The surface this nanobody covers is an acidic stretch of helix and strand, flanked by loops and exposed aromatic side chains, on a nucleotidyltransferase domain-containing protein from Lactococcus. All structures and binding outcomes here are computed, not measured.

Target sequence: MSVLSMKEIVEKIRPIIKEYQIPEVWIFGSYARNEASENSDIDLVVNSSDIDDYAFLFDLEEKIEKVLNRSVDIIEEETLYNKRTPQRERFNTSVRNEMFKLI

Starting nanobody, numbered sequentially along the chain: EVQLVESGGGLVQAGGSLGLSCSASGLIFRLYAMGWYRQAPGKQREFVARIYPSGSTFYADTVKGRFTISRDNAKNTVYLQMNSLKPEDTAVYYCSSYGPFGERYWGQGTLVTVSS

Here is the predicted structure of the unmutated complex.
């Protein structure tokens, strides 16, 4: 098992992203910082139309995990702008500072 | 306040089996993905297994076929059954919960030691 390249990630997830009609995907975390190891999670931000549908986001995450054969964490972009707690605000700021667009 | 409390860790001989459990409070358990990570001394924390609200599971390649994650929503508990244990499975095992907003909660960990 090796660290996936950005090209590999994009190629493998694009059919799923298209199926789910996700217009934009960003990457953050160790992959975005170029610090990933072979056991690192792949951390993604997606732009979707329905933040209240937990089944949709978990289903998307599960499919991407299976295609990449890596643990994947997906968050909805809109939540990066909600200031729920100081801890969440620090997390949101960190993600926004490091994320970059994949799709 | 979300609390995750692991139990079931201990010393076991190579080839043996051990079951871990994690009780969750302060969250609507049936709506969360639950999981296990582990960290050996001097190493990065690594993913072990995850179980989604649907019941679907995902495993790290290093444990596939040997470990089984399950959940009991009535008891707010996630389990990790570990079979065919190897010395390289020695680690502190952490329960995690993962919600739709990307927030993750962690337990304090339970030590599993596999002797050769």
């Amino acid at each position: 098992m090796s660290v996936l390249s950005m090209k590999e990630i994009v190629e493998k997830i694009r059919p799923i992203i298209k199926e789910y009609q996700i217009p934009e995907v960003w990457i953050f975390g160790s992959y975005a910082r170029n610090e990933a190891s072979e056991n690192s999670d792949i951390d993604l931000v997606v732009n979707s139309s329905d933040i209240d549908d937990y089944a949709f986001l978990f289903d998307l995450e599960e499919k991407i995990e299976k295609v990449l054969n890596r643990s994947v964490d997906i968050i909805e972009e809109e939540t990066l702008y909600n200031k729920r707690t100081p801890q969440r605000e620090r997390f949101n700021t960190s993600v926004r500072n490091e994320m970059f667009k994949l799709i | 306040e979300v609390q995750l409390v692991e139990s079931g860790g201990g010393l076991v001989q190579a080839g043996g089996s051990l079951g871990l459990s994690c009780s969750a409070s302060g969250l609507i358990f049936r709506l969360y993905a639950m999981g296990w990570y582990r960290q050996a001394p001097g190493k990065q924390r690594e993913f072990v297994a995850r179980i989604y609200p649907s019941g679907s599971t995902f495993y790290a390649d290093t444990v596939k076929g040997r470990f089984t994650i399950s959940r009991d929503n009535a008891k707010n508990t996630v389990y990790l059954q570990m079979n065919s244990l190897k010395p390289e499975d020695t680690a502190v095992y952490y329960c995690s919960s993962y919600g739709p907003f990307g927030e993750r909660y962690w337990g304090q960990g339970t030590l599993v030691t596999v002797s050769s």

Each candidate edits the binder and is compared with the incumbent, the best design so far.

## Candidate 1

Problem: What follows from glutamine in place of Leu31 and tryptophan in place of Tyr52?

Solution: Predicted affinity falls sharply, and the starting design stays. In CDR1, Leu31 only grazes the target, but CDR2's Tyr52 rests on target Phe58 and hydrogen-bonds to target Glu61 and Glu65. The candidate has no reliable modelled placement; losing the tyrosine hydroxyl is a plausible cause.

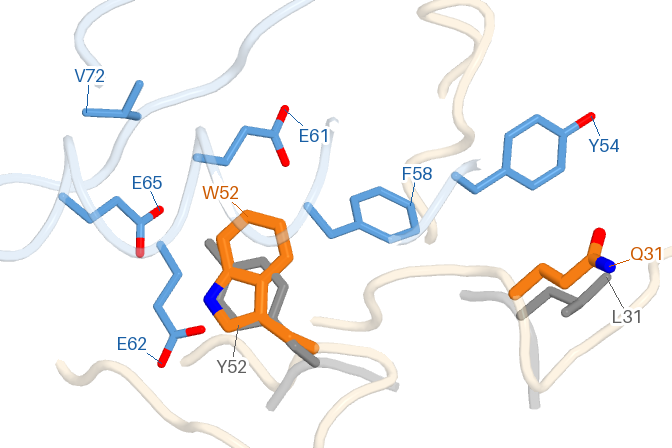
Tryptophan 52 and glutamine 31 near target Tyr54, Phe58, Glu61 and Glu65, with old side chains gray, new ones orange and target residues blue. In every panel, a dashed line is a polar contact in that particular model; the text goes by what most predictions agree on, which may be fewer bonds.

## Candidate 2

Problem: How does lysine in place of both Arg50 and Arg104 fare?

Solution: The pair is predicted to boost binding greatly and is carried forward. Lys50 in CDR2 keeps arginine's salt bridges to target Glu61, Glu65 and Asp73. Lys104 in CDR3 still pairs with target Asp73 and adds target Asp41. That extra pairing may help, though neither edit is tested alone.

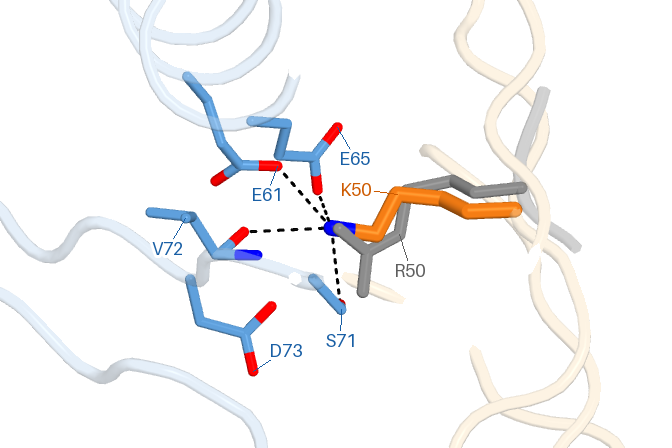
Lysine in place of Arg50, near target Glu61, Glu65 and Asp73.

## Candidate 3

Problem: What about arginine in place of Lys50 and leucine in place of Phe101?

Solution: This candidate is predicted to bind much more weakly and is dropped. Position 50 keeps the same partners. In CDR3, Phe101 lies against target Ile51, Tyr54 and Thr79, of which leucine retains only Thr79. Lost packing could be responsible, but arginine may also fit less well.

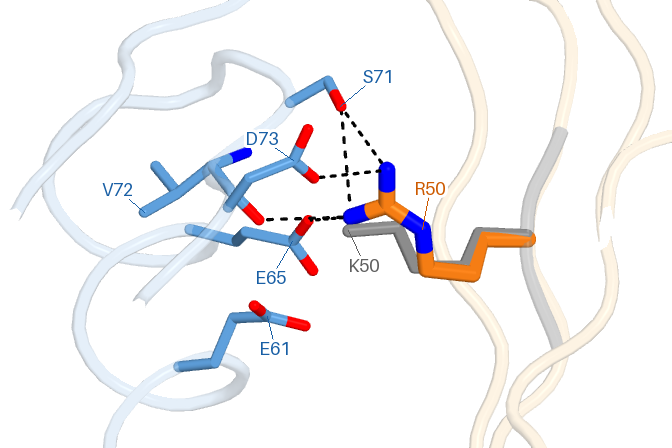
Arginine in place of Lys50, near target Glu61, Glu65 and Asp73.

## Candidate 4

Problem: What happens with asparagine in place of Tyr52 and methionine in place of Phe101?

Solution: By the model, this candidate is far less likely to bind, so the incumbent stands. Both edits remove rings that lie against the target, at its Phe58 and Tyr54 respectively. With no dependable docking, their effects cannot be separated.

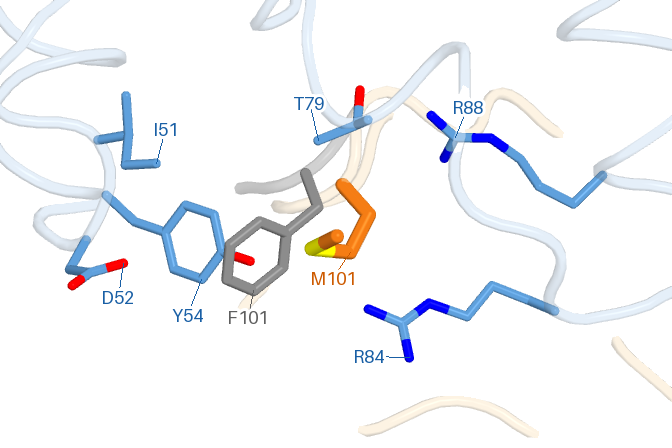
Methionine in place of Phe101, near target Ile51, Tyr54 and Thr79.

## Candidate 5

Problem: How do lysine in place of Tyr52 and glutamate in place of Tyr98 compare?

Solution: Predicted binding is greatly reduced, and neither edit is kept. The model finds no convincing arrangement. Tyr98 in CDR3 lies against target Asp73, which would probably repel glutamate, while lysine at 52 complements the nearby acids but sacrifices the ring.

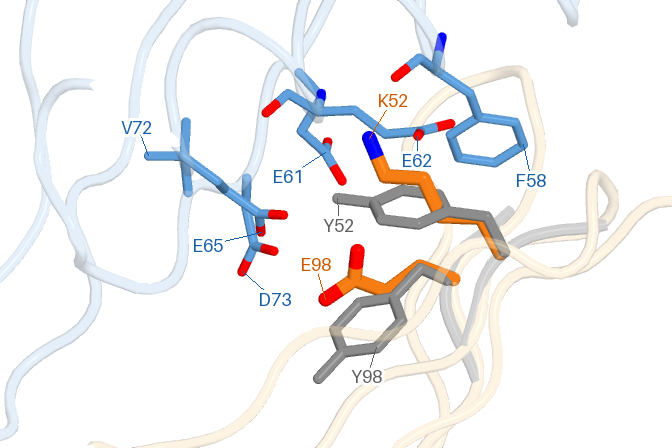
Lysine 52 and glutamate 98, laid onto the incumbent's pose near target Phe58, Glu61 and Asp73.

## Candidate 6

Problem: What does arginine in place of Tyr98 do?

Solution: Predicted affinity rises, making this the incumbent. Tyrosine merely leans on target Asp73. Arginine keeps that contact, forms salt bridges with target Glu61 and Asp73, and hydrogen-bonds to the backbone of target Ile74. A long, positive side chain appears to suit this acidic site.

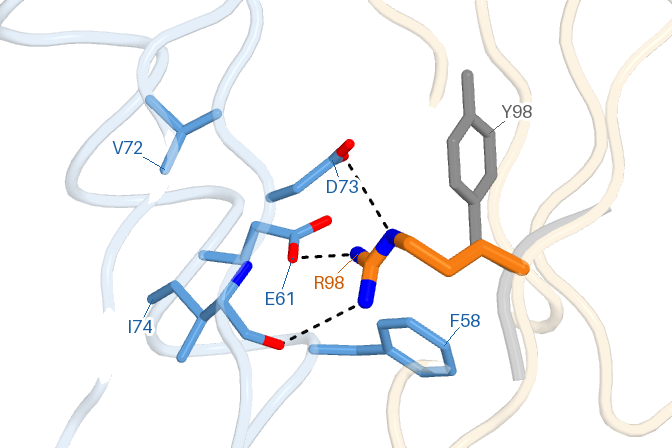
Arginine in place of Tyr98, near target Glu61, Asp73 and Ile74.

## Candidate 7

Problem: What comes of leucine in place of Gly99 and arginine in place of Glu103?

Solution: Predicted binding is improved, and both CDR3 edits are retained. The old residues scarcely reach the target, whereas Leu99 meets target Tyr54 and Arg103 meets target Phe91. Binder Pro100 trades its contact with Tyr54 for a backbone hydrogen bond to target Glu76. Covering exposed rings probably helps.

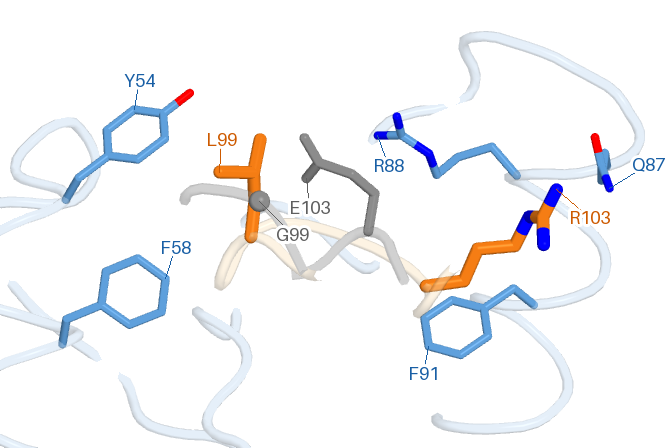
Leucine 99 and arginine 103 near target Tyr54, Arg88 and Phe91.

## Candidate 8

Problem: How do histidine in place of Tyr52 and lysine in place of Arg103 fare?

Solution: They are predicted to diminish binding and are set aside. Lysine still touches target Phe91. Histidine preserves the hydrogen bonds to target Glu61 and Glu65 but stops packing against Glu61, and binder Phe58 loses target Glu65. The smaller ring may fit less snugly.

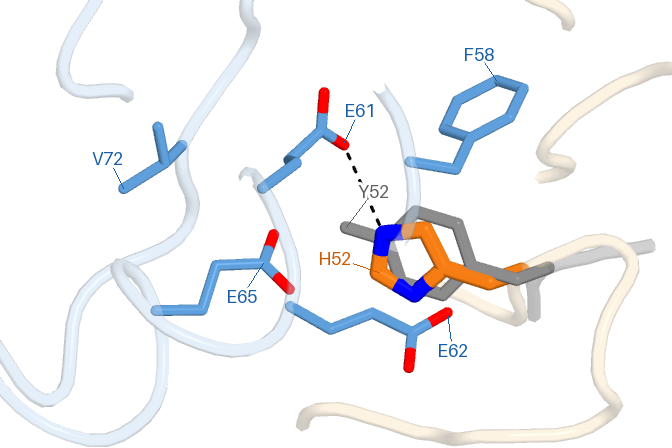
Histidine in place of Tyr52, near target Phe58, Glu61 and Glu65.

## Candidate 9

Problem: What follows from threonine in place of binder Phe58 and asparagine in place of Arg98?

Solution: Predicted affinity falls steeply; the incumbent remains. The CDR2 phenylalanine spans target Glu65, Asn69, Arg70 and Ser71, while threonine offers only a hydrogen bond to Glu65. Short, neutral asparagine forfeits arginine's salt bridges, and binder Lys50 loses its bridge to target Asp73. Any of these losses could contribute.

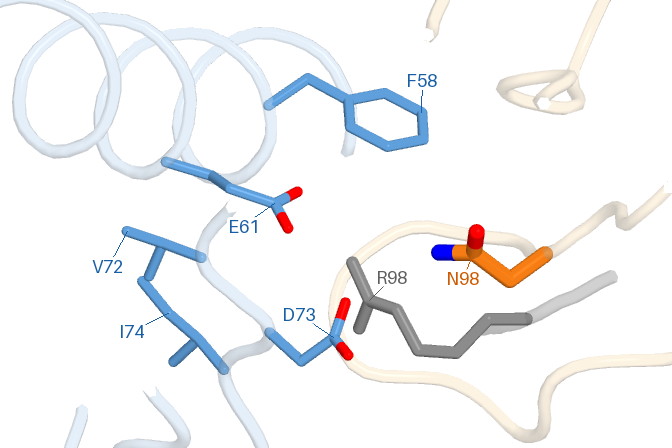
Asparagine in place of Arg98, near target Glu61, Asp73 and Ile74.

## Candidate 10

Problem: What about methionine in place of Arg98 and valine in place of Lys104?

Solution: The model rates this candidate much less likely to bind, and it is discarded. Methionine just brushes the target, and valine makes no lasting contact. Their predecessors' salt bridges to target Asp41, Glu61 and Asp73 vanish, suggesting that hydrophobic bulk cannot replace charge here.

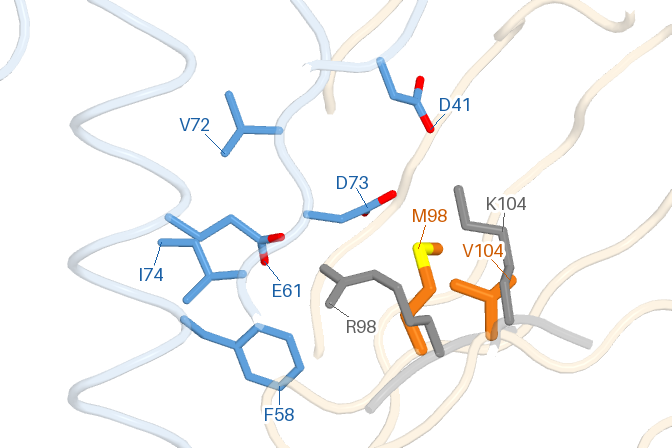
Methionine 98 and valine 104 near target Asp41, Glu61 and Asp73.

## Candidate 11

Problem: What does lysine in place of Arg98 do?

Solution: Predicted binding is reduced, so arginine stays. Lysine keeps the salt bridges and the bond to target Ile74 but no longer packs against target Asp73. Binder Lys50 also loses its bridge to Asp73, and binder Pro100 its bond to target Glu76. Arginine's broad, flat tip seems to matter beyond its charge.

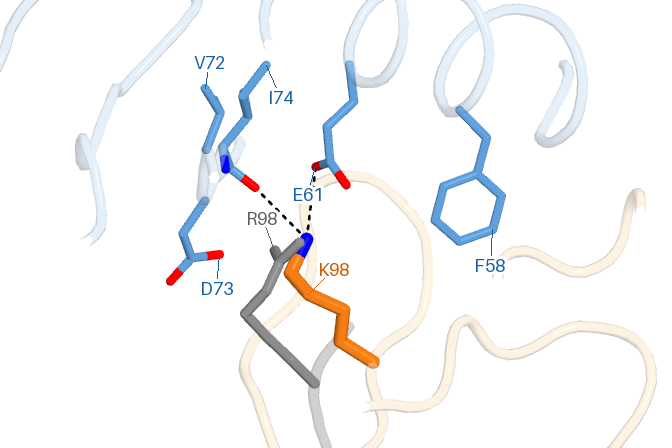
Lysine in place of Arg98, near target Glu61, Asp73 and Ile74.

## Candidate 12

Problem: What happens with glutamine in place of Tyr52 and tryptophan in place of binder Phe58?

Solution: The pair is predicted to diminish binding severely and is not adopted. Both original rings touch target Glu65. Glutamine removes one and tryptophan enlarges the other, which might spoil the fit, but the modelled complex is too uncertain to show how.

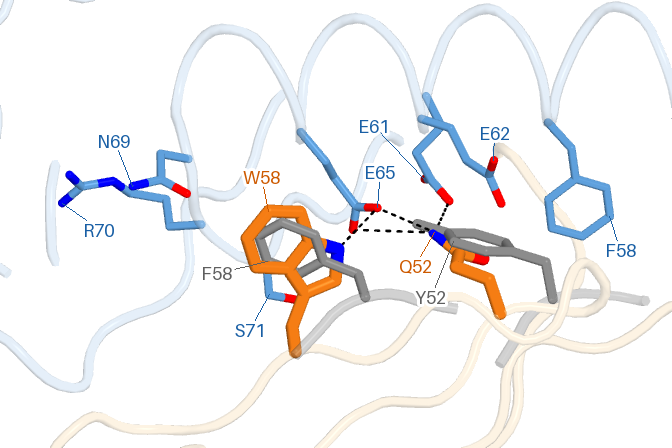
Glutamine 52 and tryptophan 58 near target Glu61, Glu65 and Arg70.

## Candidate 13

Problem: How do serine in place of Ala33 and histidine in place of Arg98 compare?

Solution: This candidate is predicted to bind more weakly, leaving the incumbent unchanged. Serine in CDR1 touches target Phe58 as alanine does. Histidine hydrogen-bonds to target Glu61 and Ile74 but forms no salt bridges, probably because it is mostly uncharged, which may explain the decline.

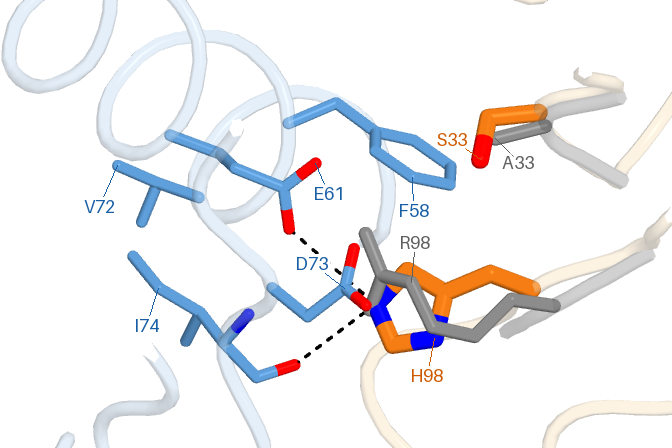
Serine 33 and histidine 98 near target Phe58, Glu61 and Asp73.

## Candidate 14

Problem: What comes of alanine in place of Tyr52 and serine in place of Pro53?

Solution: Predicted affinity falls a long way, and both edits are dropped. The original CDR2 neighbours both cover target Phe58. No trustworthy complex emerges, perhaps because alanine leaves a gap and serine loosens the loop.

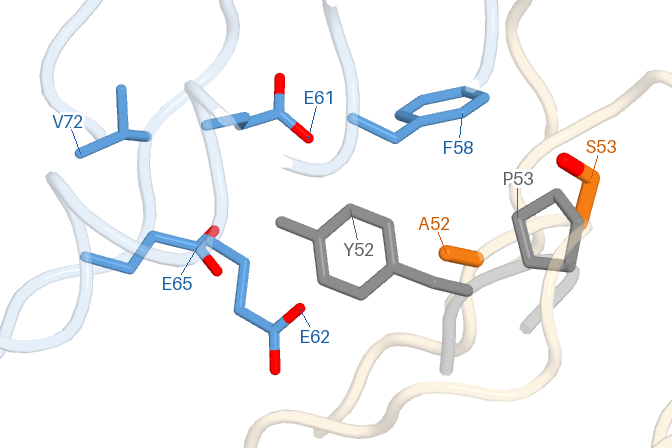
Alanine 52 and serine 53 near target Phe58, Glu61 and Glu65.

## Candidate 15

Problem: What follows from glutamate in place of Phe101 and phenylalanine in place of Gly102?

Solution: The candidate is predicted to bind more tightly and becomes the incumbent. Glutamate gives up packing on target Tyr54, Leu57 and Glu76, but hydrogen-bonds to Tyr54 and, through its backbone, to target Arg88. Where glycine hardly touches, Phe102 settles against target Gln87, Arg88 and Phe91. A ring at 101 thus seems dispensable when other contacts compensate.

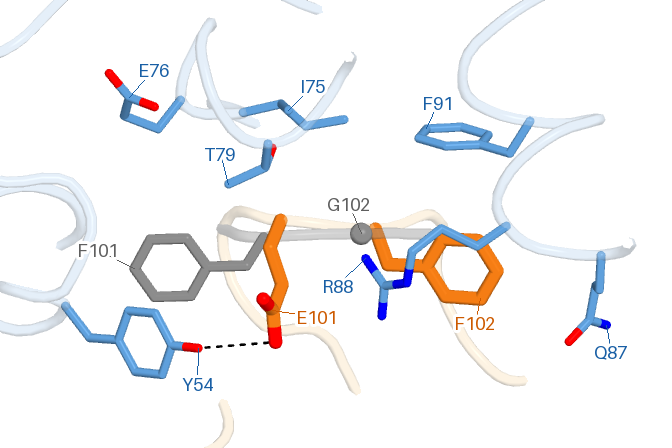
Glutamate 101 and phenylalanine 102 near target Tyr54, Arg88 and Phe91.

## Candidate 16

Problem: How does histidine in place of both Tyr52 and binder Phe58 fare?

Solution: Predicted binding is reduced, and the incumbent holds. His52 still hydrogen-bonds to target Glu61, and His58 gains a bond to the backbone of target Arg70, but both lose target Glu65. The larger rings seem to enclose that glutamate better.

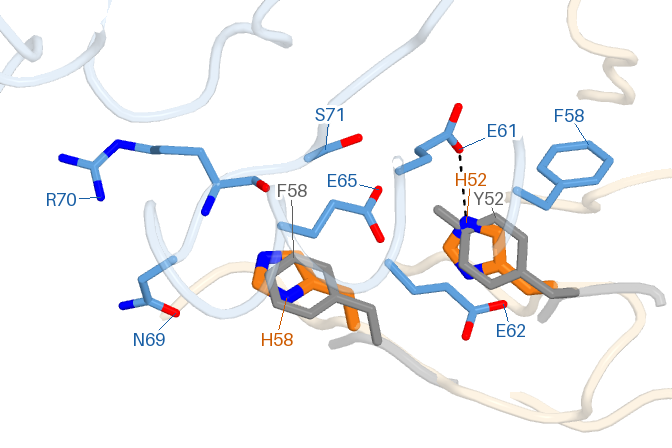
Histidines 52 and 58 near target Glu61, Glu65 and Arg70.

## What the predictions favor

Candidate 15 is the overall best, carrying edits from candidates 2, 6 and 7 as well as its own. It is predicted to bind far more tightly than the starting design, with a confidently modelled interface.

Final sequence: EVQLVESGGGLVQAGGSLGLSCSASGLIFRLYAMGWYRQAPGKQREFVAKIYPSGSTFYADTVKGRFTISRDNAKNTVYLQMNSLKPEDTAVYYCSSRLPEFRKYWGQGTLVTVSS

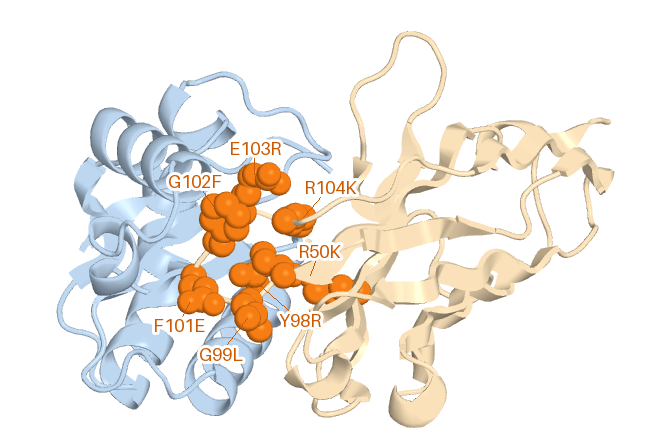
The final complex, with target pale blue, binder pale orange and side chains that differ from the start as orange spheres.

The predictions favor positive side chains facing target Asp41, Glu61, Glu65 and Asp73, supplied by binder Lys50, Arg98 and Lys104. Arginine at 98 has the clearest support, outperforming tyrosine and lysine in single edits.

Around those charges, they favor close packing: binder Tyr52 and Pro53 over target Phe58, binder Phe58 along target Glu65 and Asn69 to Ser71, binder Leu99 on target Tyr54, and binder Phe102 and Arg103 on target Phe91. Binder position 101 accepts a hydrogen-bonding glutamate alongside Phe102.

They disfavor neutral or acidic residues at binder position 98, removing the charge at 104, and replacing the binder's Tyr52 or Phe58, although the evidence for 104, 52 and 58 comes entirely from paired edits.